The target is a bacterial LysR family transcriptional regulator.

Target sequence: MNKTKNLNRDVFVRVDTLMNELKISKALAYRLMKEMNDELRSQGYLTISGRVPKAYYHARFFGMGVEKS

Starting binder sequence: SAAELERATPQVIRVAFLVVERVEEAKSGDPRAIRRARRAARRVRRLIRRNRRRGNDDLVRLLQFALGQAEAVLAQ

Predicted starting complex, target first:
């Protein structure tokens, strides 16, 4: 039925996204990614070096919460 | 200096996280959330001045992003 449906498509962001959206250097962007992944690990999540879950990144920097009316 | 930048970086990152969180809460229109977001924005403005004086341009850009998020919501 929903064989190609993936509610978490493009699940991760990489350093270029942070650099472009936050207008910061690669060095600072990697530092931010480390801080976010360290936080996620402290909460029991598995992390991938060089990648941050897209939803987490957006929540921390853009406030992308659940839309409620 | 490198030592100064290393000490300032975690503080700036933490404040940027805080500001975005406060701004998201303020979107509800709750007056207390709006006051918290205004306080966070003032803190960001102080950090921008400090880091600009110290030549930490990268940190200034991150703080300017956070301030922009706050100003868009707080209608300043």
């Amino acid at each position: 039925m929903n064989k190609t449906k993936n509610l978490n498509r493009d699940v991760f962001v990489r350093v270029d996204t942070l650099m472009n959206e936050l207008k910061i250097s690669k060095a600072l962007a990697y530092r931010l990614m480390k801080e976010m992944n360290d936080e996620l690990r402290s909460q029991g999540y598995l992390t991938i070096s060089g990648r941050v879950p897209k939803a987490y990144y957006h929540a921390r920097f853009f406030g992308m919460g659940v839309e409620k009316s | 200096s490198a030592a100064e930048l290393e000490r300032a970086t975690p503080q700036v990152i933490r404040v940027a996280f805080l500001v975005v969180e406060r701004v998201e809460e303020a979107k509800s229109g709750d007056p207390r959330a709006i006051r918290r977001a205004r306080r966070a924005a003032r803190r960001v403005r102080r950090l921008i001045r400090r880091n600009r004086r110290r030549g930490n341009d990268d940190l200034v850009r991150l703080l300017q992003f956070a301030l922009g998020q706050a100003e868009a919501v707080l209608a300043q």

Every structure and binding outcome here comes from prediction, and none has been measured.

Is the interaction with the target likely to be reinforced by E6F?

No, it is likely undermined relative to the starting binder, which serves as the reference until a mutant outperforms it. E6, on the binder's first helix, forms a salt bridge with the target's R31. Phenylalanine has no charge to offer and only grazes that arginine, so the lost pairing probably explains the decline. E6 stays.

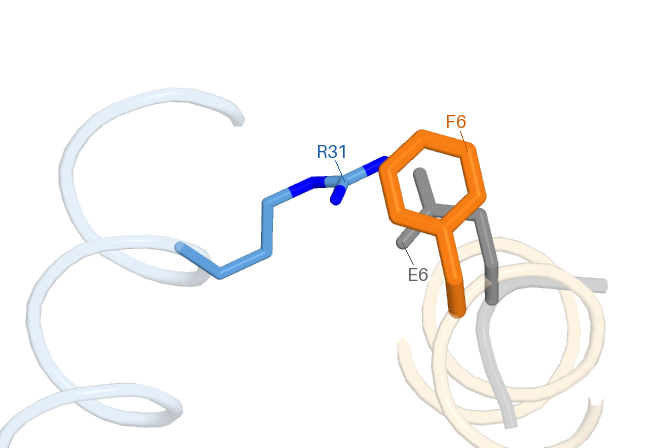
E6F beside the target's R31, with the old side chain in gray, the new one in orange and target residues in blue. Each close-up shows one of several predicted models, with close polar atoms joined by dashes; the discussion ignores those that don't recur across predictions.

How does predicted affinity change with Q69V?

It falls. Q69, on the binder's third helix, lightly touches the target's F61 and F62, while valine brushes only F61. A short, branched side chain may lack the reach for this aromatic pair, and valine is also less comfortable in a helix. The replacement is dropped.

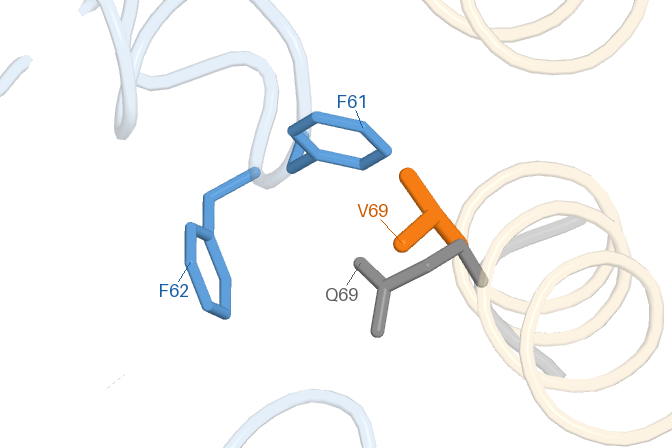
Q69V with the target's F61 and F62.

Does F17L+Q69R compromise predicted recognition of the target?

No, recognition is predicted to improve, and this mutant becomes the reference. On the first helix, F17 lies against the target's M36, R60 and F61. Leucine keeps those partners, adds L32 and hydrogen-bonds to R60 through its own backbone, although the binder's L62 loses touch with L32. Where glutamine made only glancing contact, R69 rests against the target's F61 and F62 and hydrogen-bonds to the F61 backbone. Both changes look useful, but since they arrive together, neither can be given the credit.

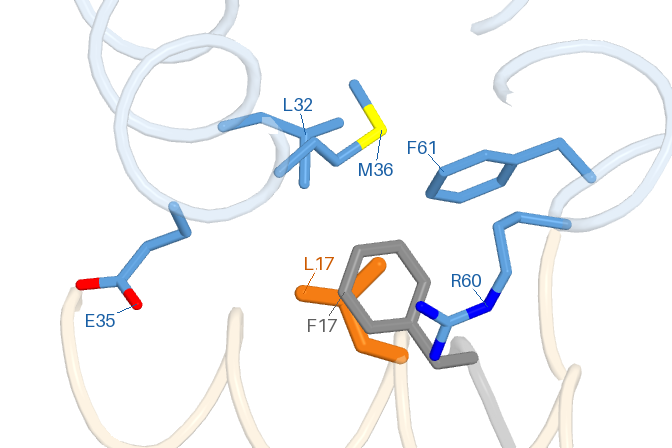
F17L among the target's L32, E35, M36, R60 and F61.

Is the K27T mutant predicted to be a stronger binder than the reference, or a weaker one?

Neither; it is expected to bind about equally. K27, on the first helix, skims the target's G63, and threonine settles against M64 instead. Trading one peripheral contact for another seems to matter little, and the reference keeps K27.

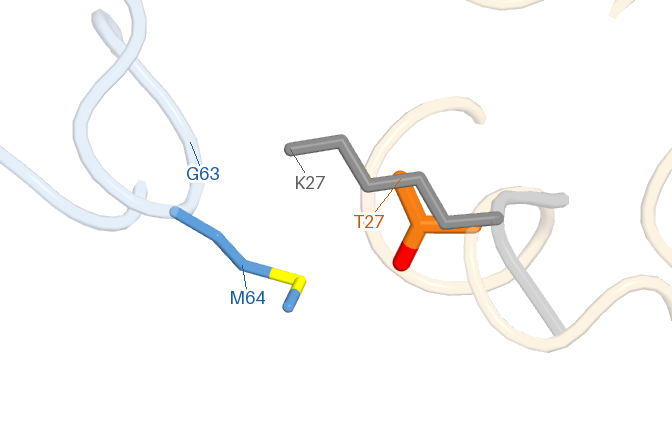
K27T near the target's G63 and M64.

Is R61Y likely to reinforce the interaction?

No, it is likely to undermine it severely. The binder's R61, on the third helix, lies along the target's K23 and hydrogen-bonds to its backbone in a loop. Tyrosine still leans on K23 but makes no such bond, perhaps because its rigid ring holds the hydroxyl in the wrong place. Nonpolar contact alone appears insufficient here, so R61 remains.

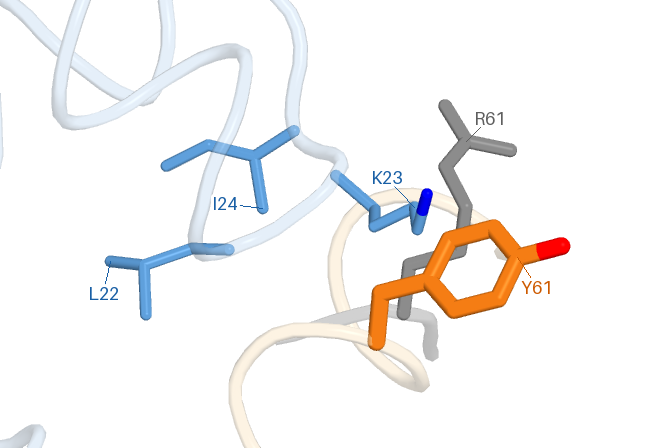
R61Y alongside the target's L22, K23 and I24.

What happens to predicted affinity with L17D?

It drops. Aspartate gains a salt bridge with the target's R60 but gives up leucine's packing against L32, M36, R60 and F61, along with the backbone hydrogen bond. Elsewhere, the binder's I13 loses the target's R31 and its D58 loses I24, while its E24 gains contact with G63. A charge pair is apparently poor compensation for uncovering a largely hydrophobic patch. L17 is retained.

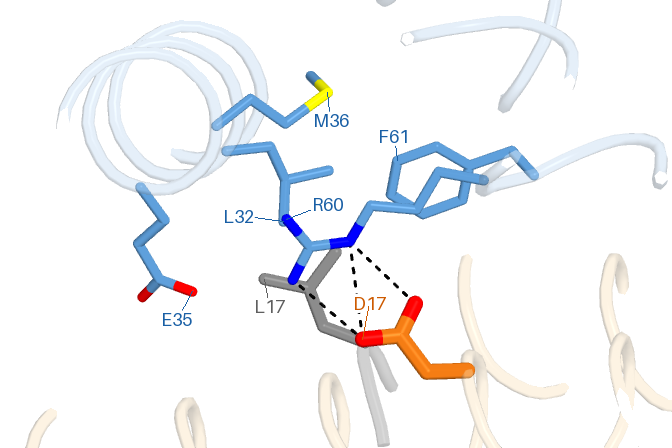
L17D with the target's L32, E35, M36, R60 and F61.

Is recognition of the target expected to suffer from R61N?

No, it is predicted to be essentially unaffected. Asparagine is shorter than arginine and uncharged, yet it preserves both the packing on the target's K23 and the hydrogen bond to that residue's backbone. Set beside the tyrosine mutant, this suggests that the bond matters more than length or charge. With nothing gained, R61 stays.

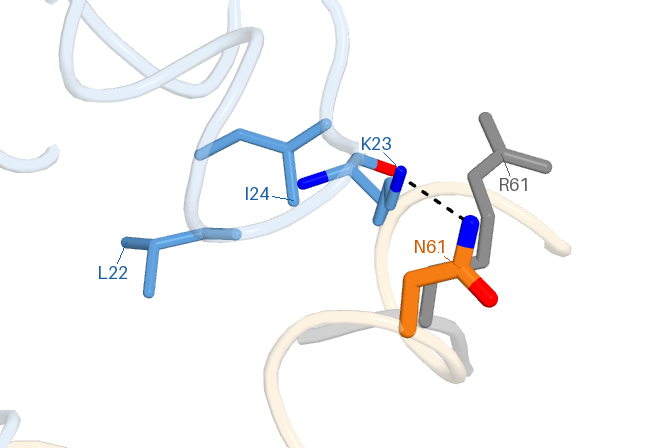
R61N next to the target's L22, K23 and I24.

Which better describes D58E+F65Y: a stronger predicted binder than the reference, or a weaker one?

A far weaker one, with no reliable placement on the target. Both positions are on the third helix. In the reference, D58 hydrogen-bonds to the side chain and backbone of the target's S25 and contacts I24 and L28, while F65 nestles against the target's L22, F61 and F62. Glutamate's extra carbon could spoil the hydrogen-bond geometry, and tyrosine's hydroxyl could be unwelcome among nonpolar groups. Either or both may be responsible, and neither is kept.

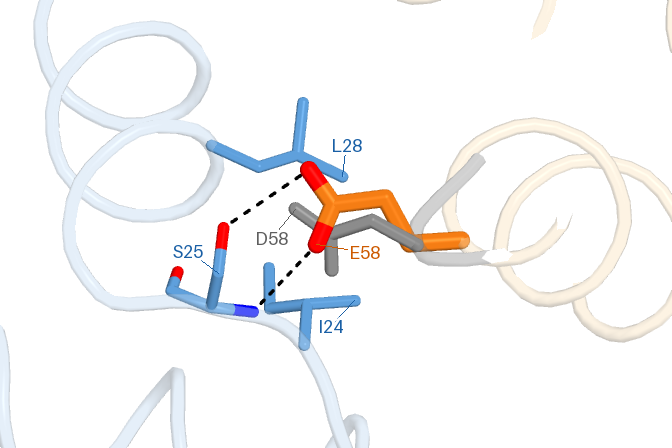
D58E with the target's I24, S25 and L28.

Is P10Y likely to strengthen the interaction with the target?

No, it likely leaves it much as it is. P10, early in the first helix, makes only faint contact with the target's R31, whereas tyrosine lies against E35. Covering a charged surface residue with a ring may simply earn little, and the replacement is not carried forward.

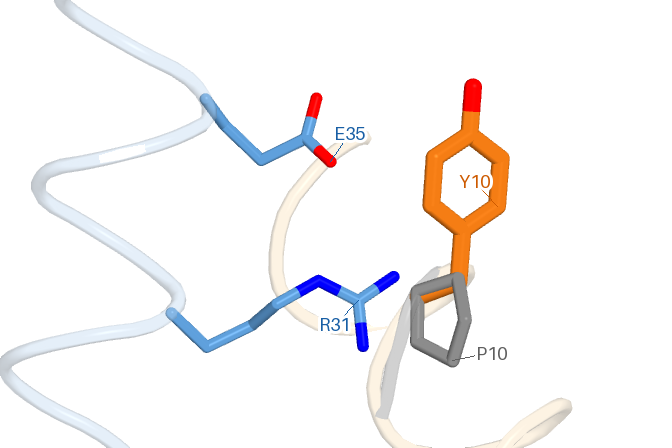
P10Y near the target's R31 and E35.

How does predicted affinity respond to E21D in the binder?

It holds about steady. Glutamate at this first-helix position hardly reaches the target's R60, while aspartate forms a salt bridge with it. The new bridge brings no clear benefit, possibly because either acid already supplies a negative charge near the arginine. The reference keeps E21.

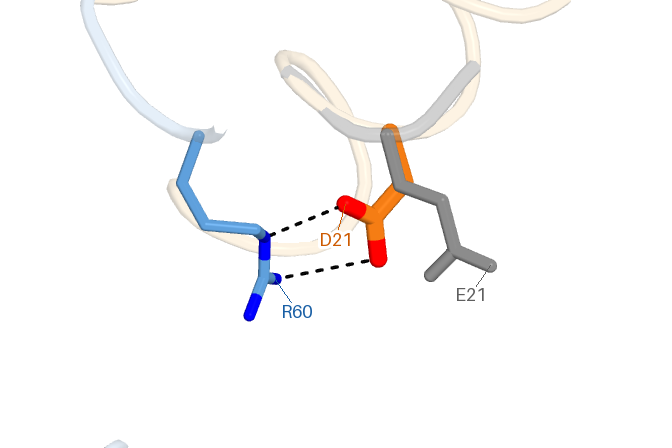
The binder's E21D beside the target's R60.

Does E24N compromise recognition in the predictions?

No, predicted recognition improves greatly, and this mutant is the new reference. E24, on the first helix, only skirts the target's A59, G63 and M64. Asparagine hydrogen-bonds to the backbone of A59 and R60 and packs against V66. The likely reason is that its amide can donate hydrogen bonds to backbone carbonyls at the end of a target helix, where a carboxylate has nothing to donate and would tend to be repelled.

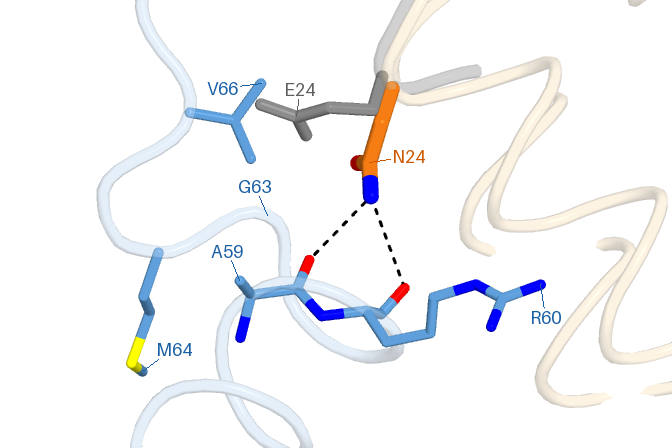
E24N with the target's A59, R60, G63, M64 and V66.

Should the L62I mutant be expected to bind more strongly than the reference, or more weakly?

Much more weakly, by prediction. The binder's L62, on the third helix, sits against the target's L28. Isoleucine keeps that contact and adds L32, while the binder's E21 loses the salt bridge it makes with R60 in the current reference. These shifts do not readily explain so large a fall. Branching close to the backbone may disturb the helix or its seating on the target. L62 stays.

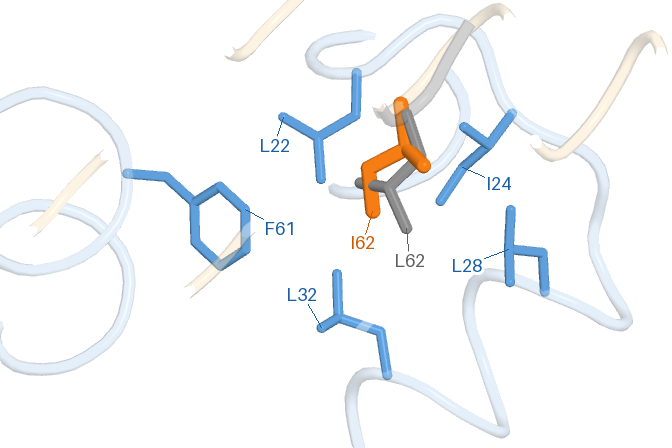
L62I among the target's L22, I24, L28, L32 and F61.

Is the interaction likely to be reinforced by L62S?

No, it is likely to be badly undermined, and the model finds no convincing arrangement of the complex. Serine is small and polar, so it presumably cannot fill the space that leucine occupies against the target's L28. Together with the isoleucine result, this suggests a need for both hydrophobic bulk and a particular shape. The reference is unchanged.

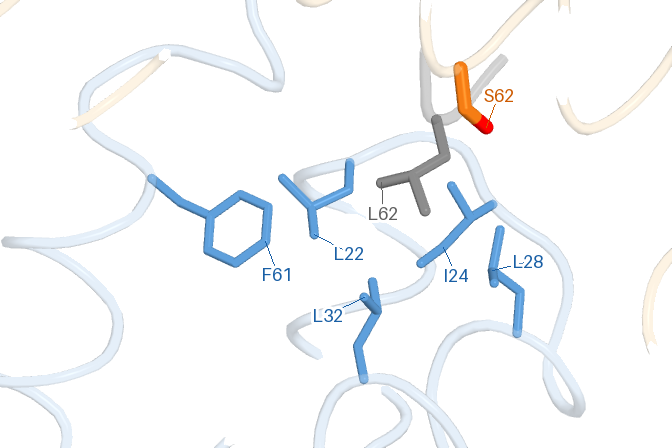
L62S with the target's L22, I24, L28, L32 and F61.

What does F65L do to predicted affinity?

It lowers it sharply. The binder's F65 contacts the target's L22, F61 and F62, and leucine holds on to L22 and F61 but no longer reaches F62. On the first helix, N24 also loses the target's V66, and K27 loses a hydrogen bond that it makes to the G63 backbone in this reference. The full aromatic ring seems necessary to span the patch and may help seat the neighboring helix. F65 is kept.

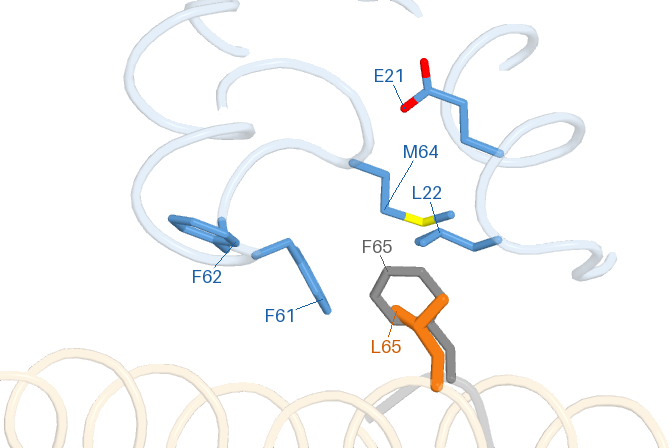
F65L against the target's E21, L22, F61, F62 and M64.

Does E21Y in the binder compromise predicted recognition?

Yes, recognition is predicted to suffer. Glutamate's salt bridge with the target's R60 gives way to a glancing touch from tyrosine, and the nearby N24 loses its hydrogen bond to the R60 backbone and its contact with V66. Since aspartate was tolerated earlier, the position seems to prefer an acid, although tyrosine's bulk could also be what unsettles N24. E21 remains.

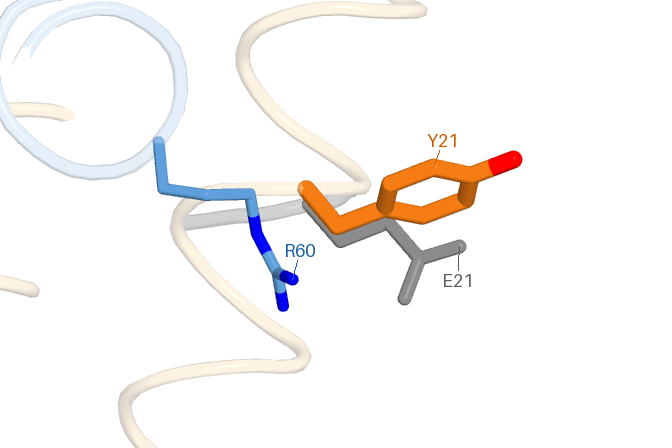
The binder's E21Y beside the target's R60.

Is V20H predicted to make a stronger binder than the reference, or a weaker one?

A stronger one, which takes over as the reference. V20, on the first helix, packs against the target's R60 and F61. Histidine does the same and adds a hydrogen bond to the R60 backbone. Around it, L17 regains contact with the target's M36, R69 moves its hydrogen bond from the backbone of F61 to that of R60, and N24 gives up its bond to R60. A ring that can both pack and donate a hydrogen bond plausibly suits this spot, though the rearrangement may contribute too.

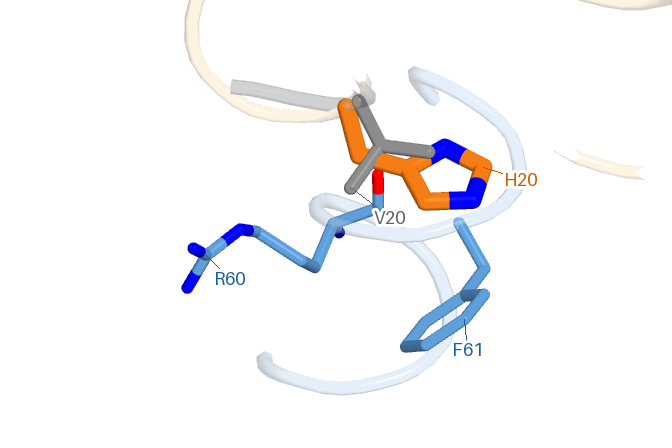
V20H with the target's R60 and F61.

Is R69K likely to reinforce the interaction with the target?

No, the interaction is likely left about the same. Lysine still lies against the target's F62 but lacks arginine's contact with F61 and its hydrogen bond to the R60 backbone. The binder's H20 and K27 also lose their bonds to the backbone of R60 and G63, respectively. That these losses cost so little is not explained by the contacts. Given the earlier valine result, reaching the target's F62 may be what counts at position 69. R69 stays.

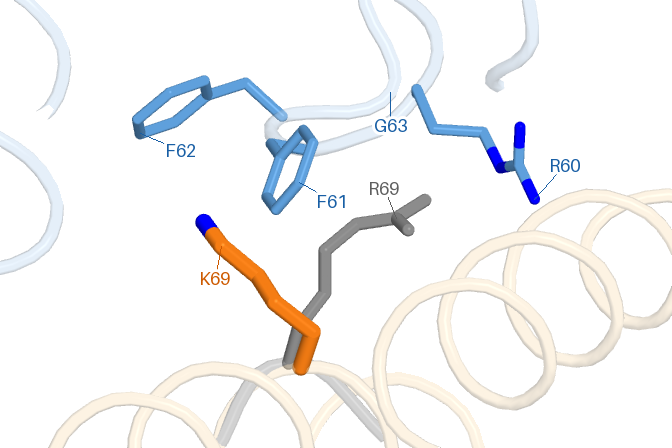
R69K near the target's R60, F61, F62 and G63.

How does predicted affinity change with L62F+R69M?

It falls steeply, and no dependable binding pose emerges. Phenylalanine may be too bulky for leucine's place against the target's L28, while methionine cannot reproduce arginine's hydrogen bond to the R60 backbone. The sensitivity of binder position 62 makes L62F the likelier cause, but the effects are not separated. Both replacements are dropped.

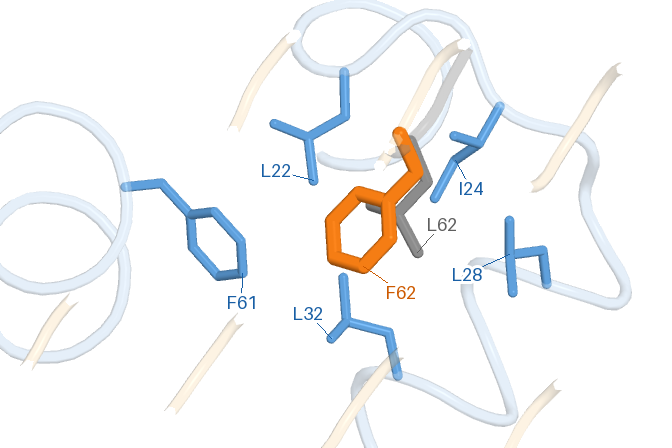
The binder's L62F among the target's L22, I24, L28, L32 and F61.

Is recognition of the target predicted to be compromised by L62K+R69K?

Yes, severely, and the mutant cannot be placed on the target with confidence. R69K alone made little difference against this same reference, which points to L62K. Lysine would bring a charge to the hydrophobic surface around the target's L28, where burying it is probably costly. Neither replacement is adopted.

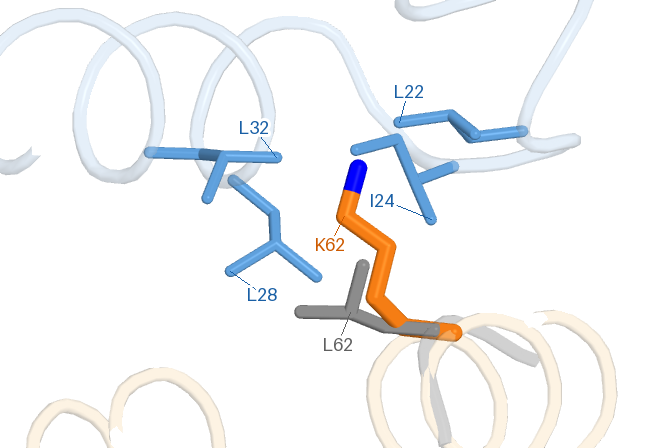
L62K near the target's L22, I24, L28 and L32, with the mutant laid onto the reference's pose.

Which design comes out best overall?

It is the one carrying F17L+V20H+E24N+Q69R, which is predicted to bind far better than the starting binder and has a confidently modelled interface.

Its sequence is: SAAELERATPQVIRVALLVHERVNEAKSGDPRAIRRARRAARRVRRLIRRNRRRGNDDLVRLLQFALGRAEAVLAQ

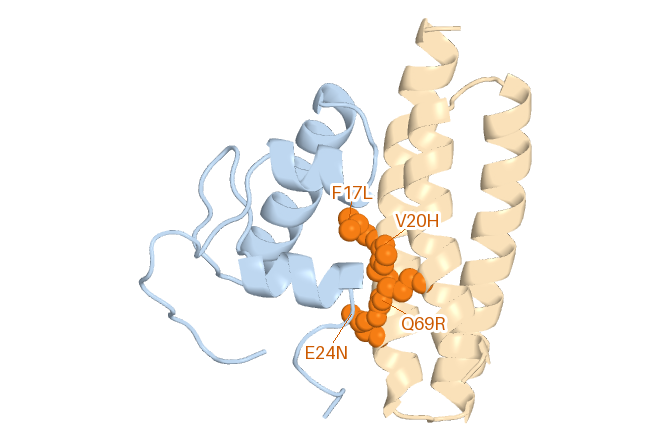
The whole final complex, with the target in pale blue, the binder in pale orange and side chains that differ from the start as orange spheres.

What does this target want from a binder?

The predictions favor a closely fitted hydrophobic center, supplied by the binder's first and third helices. L17 covers the target's L32, M36 and F61, L62 meets L28, and F65 spans L22, F61 and F62. Shape appears to matter as much as greasiness, since even isoleucine at 62 or leucine at 65 is predicted to be very costly. The binder's T9, I13 and L59 add packing around the target's L28 and R31, but their importance is untested.

Around that center, the predictions favor side chains that hydrogen-bond to the target's backbone: asparagine at binder position 24 for A59, histidine at 20 for R60, and arginine or asparagine at 61 for K23. D58 holds the target's S25, though it is never varied alone. Acids at binder positions 6 and 21 complement the target's R31 and R60, and a long arginine or lysine at 69 reaches its F62. Positions 10 and 27 look more forgiving.

The predictions argue against a charged or small polar residue in the hydrophobic center, an aromatic ring in place of the polar partner at 6, 21 or 61, glutamate at 24 and valine at 69. They also show that an added contact or salt bridge need not improve modelled binding, particularly when it displaces good packing.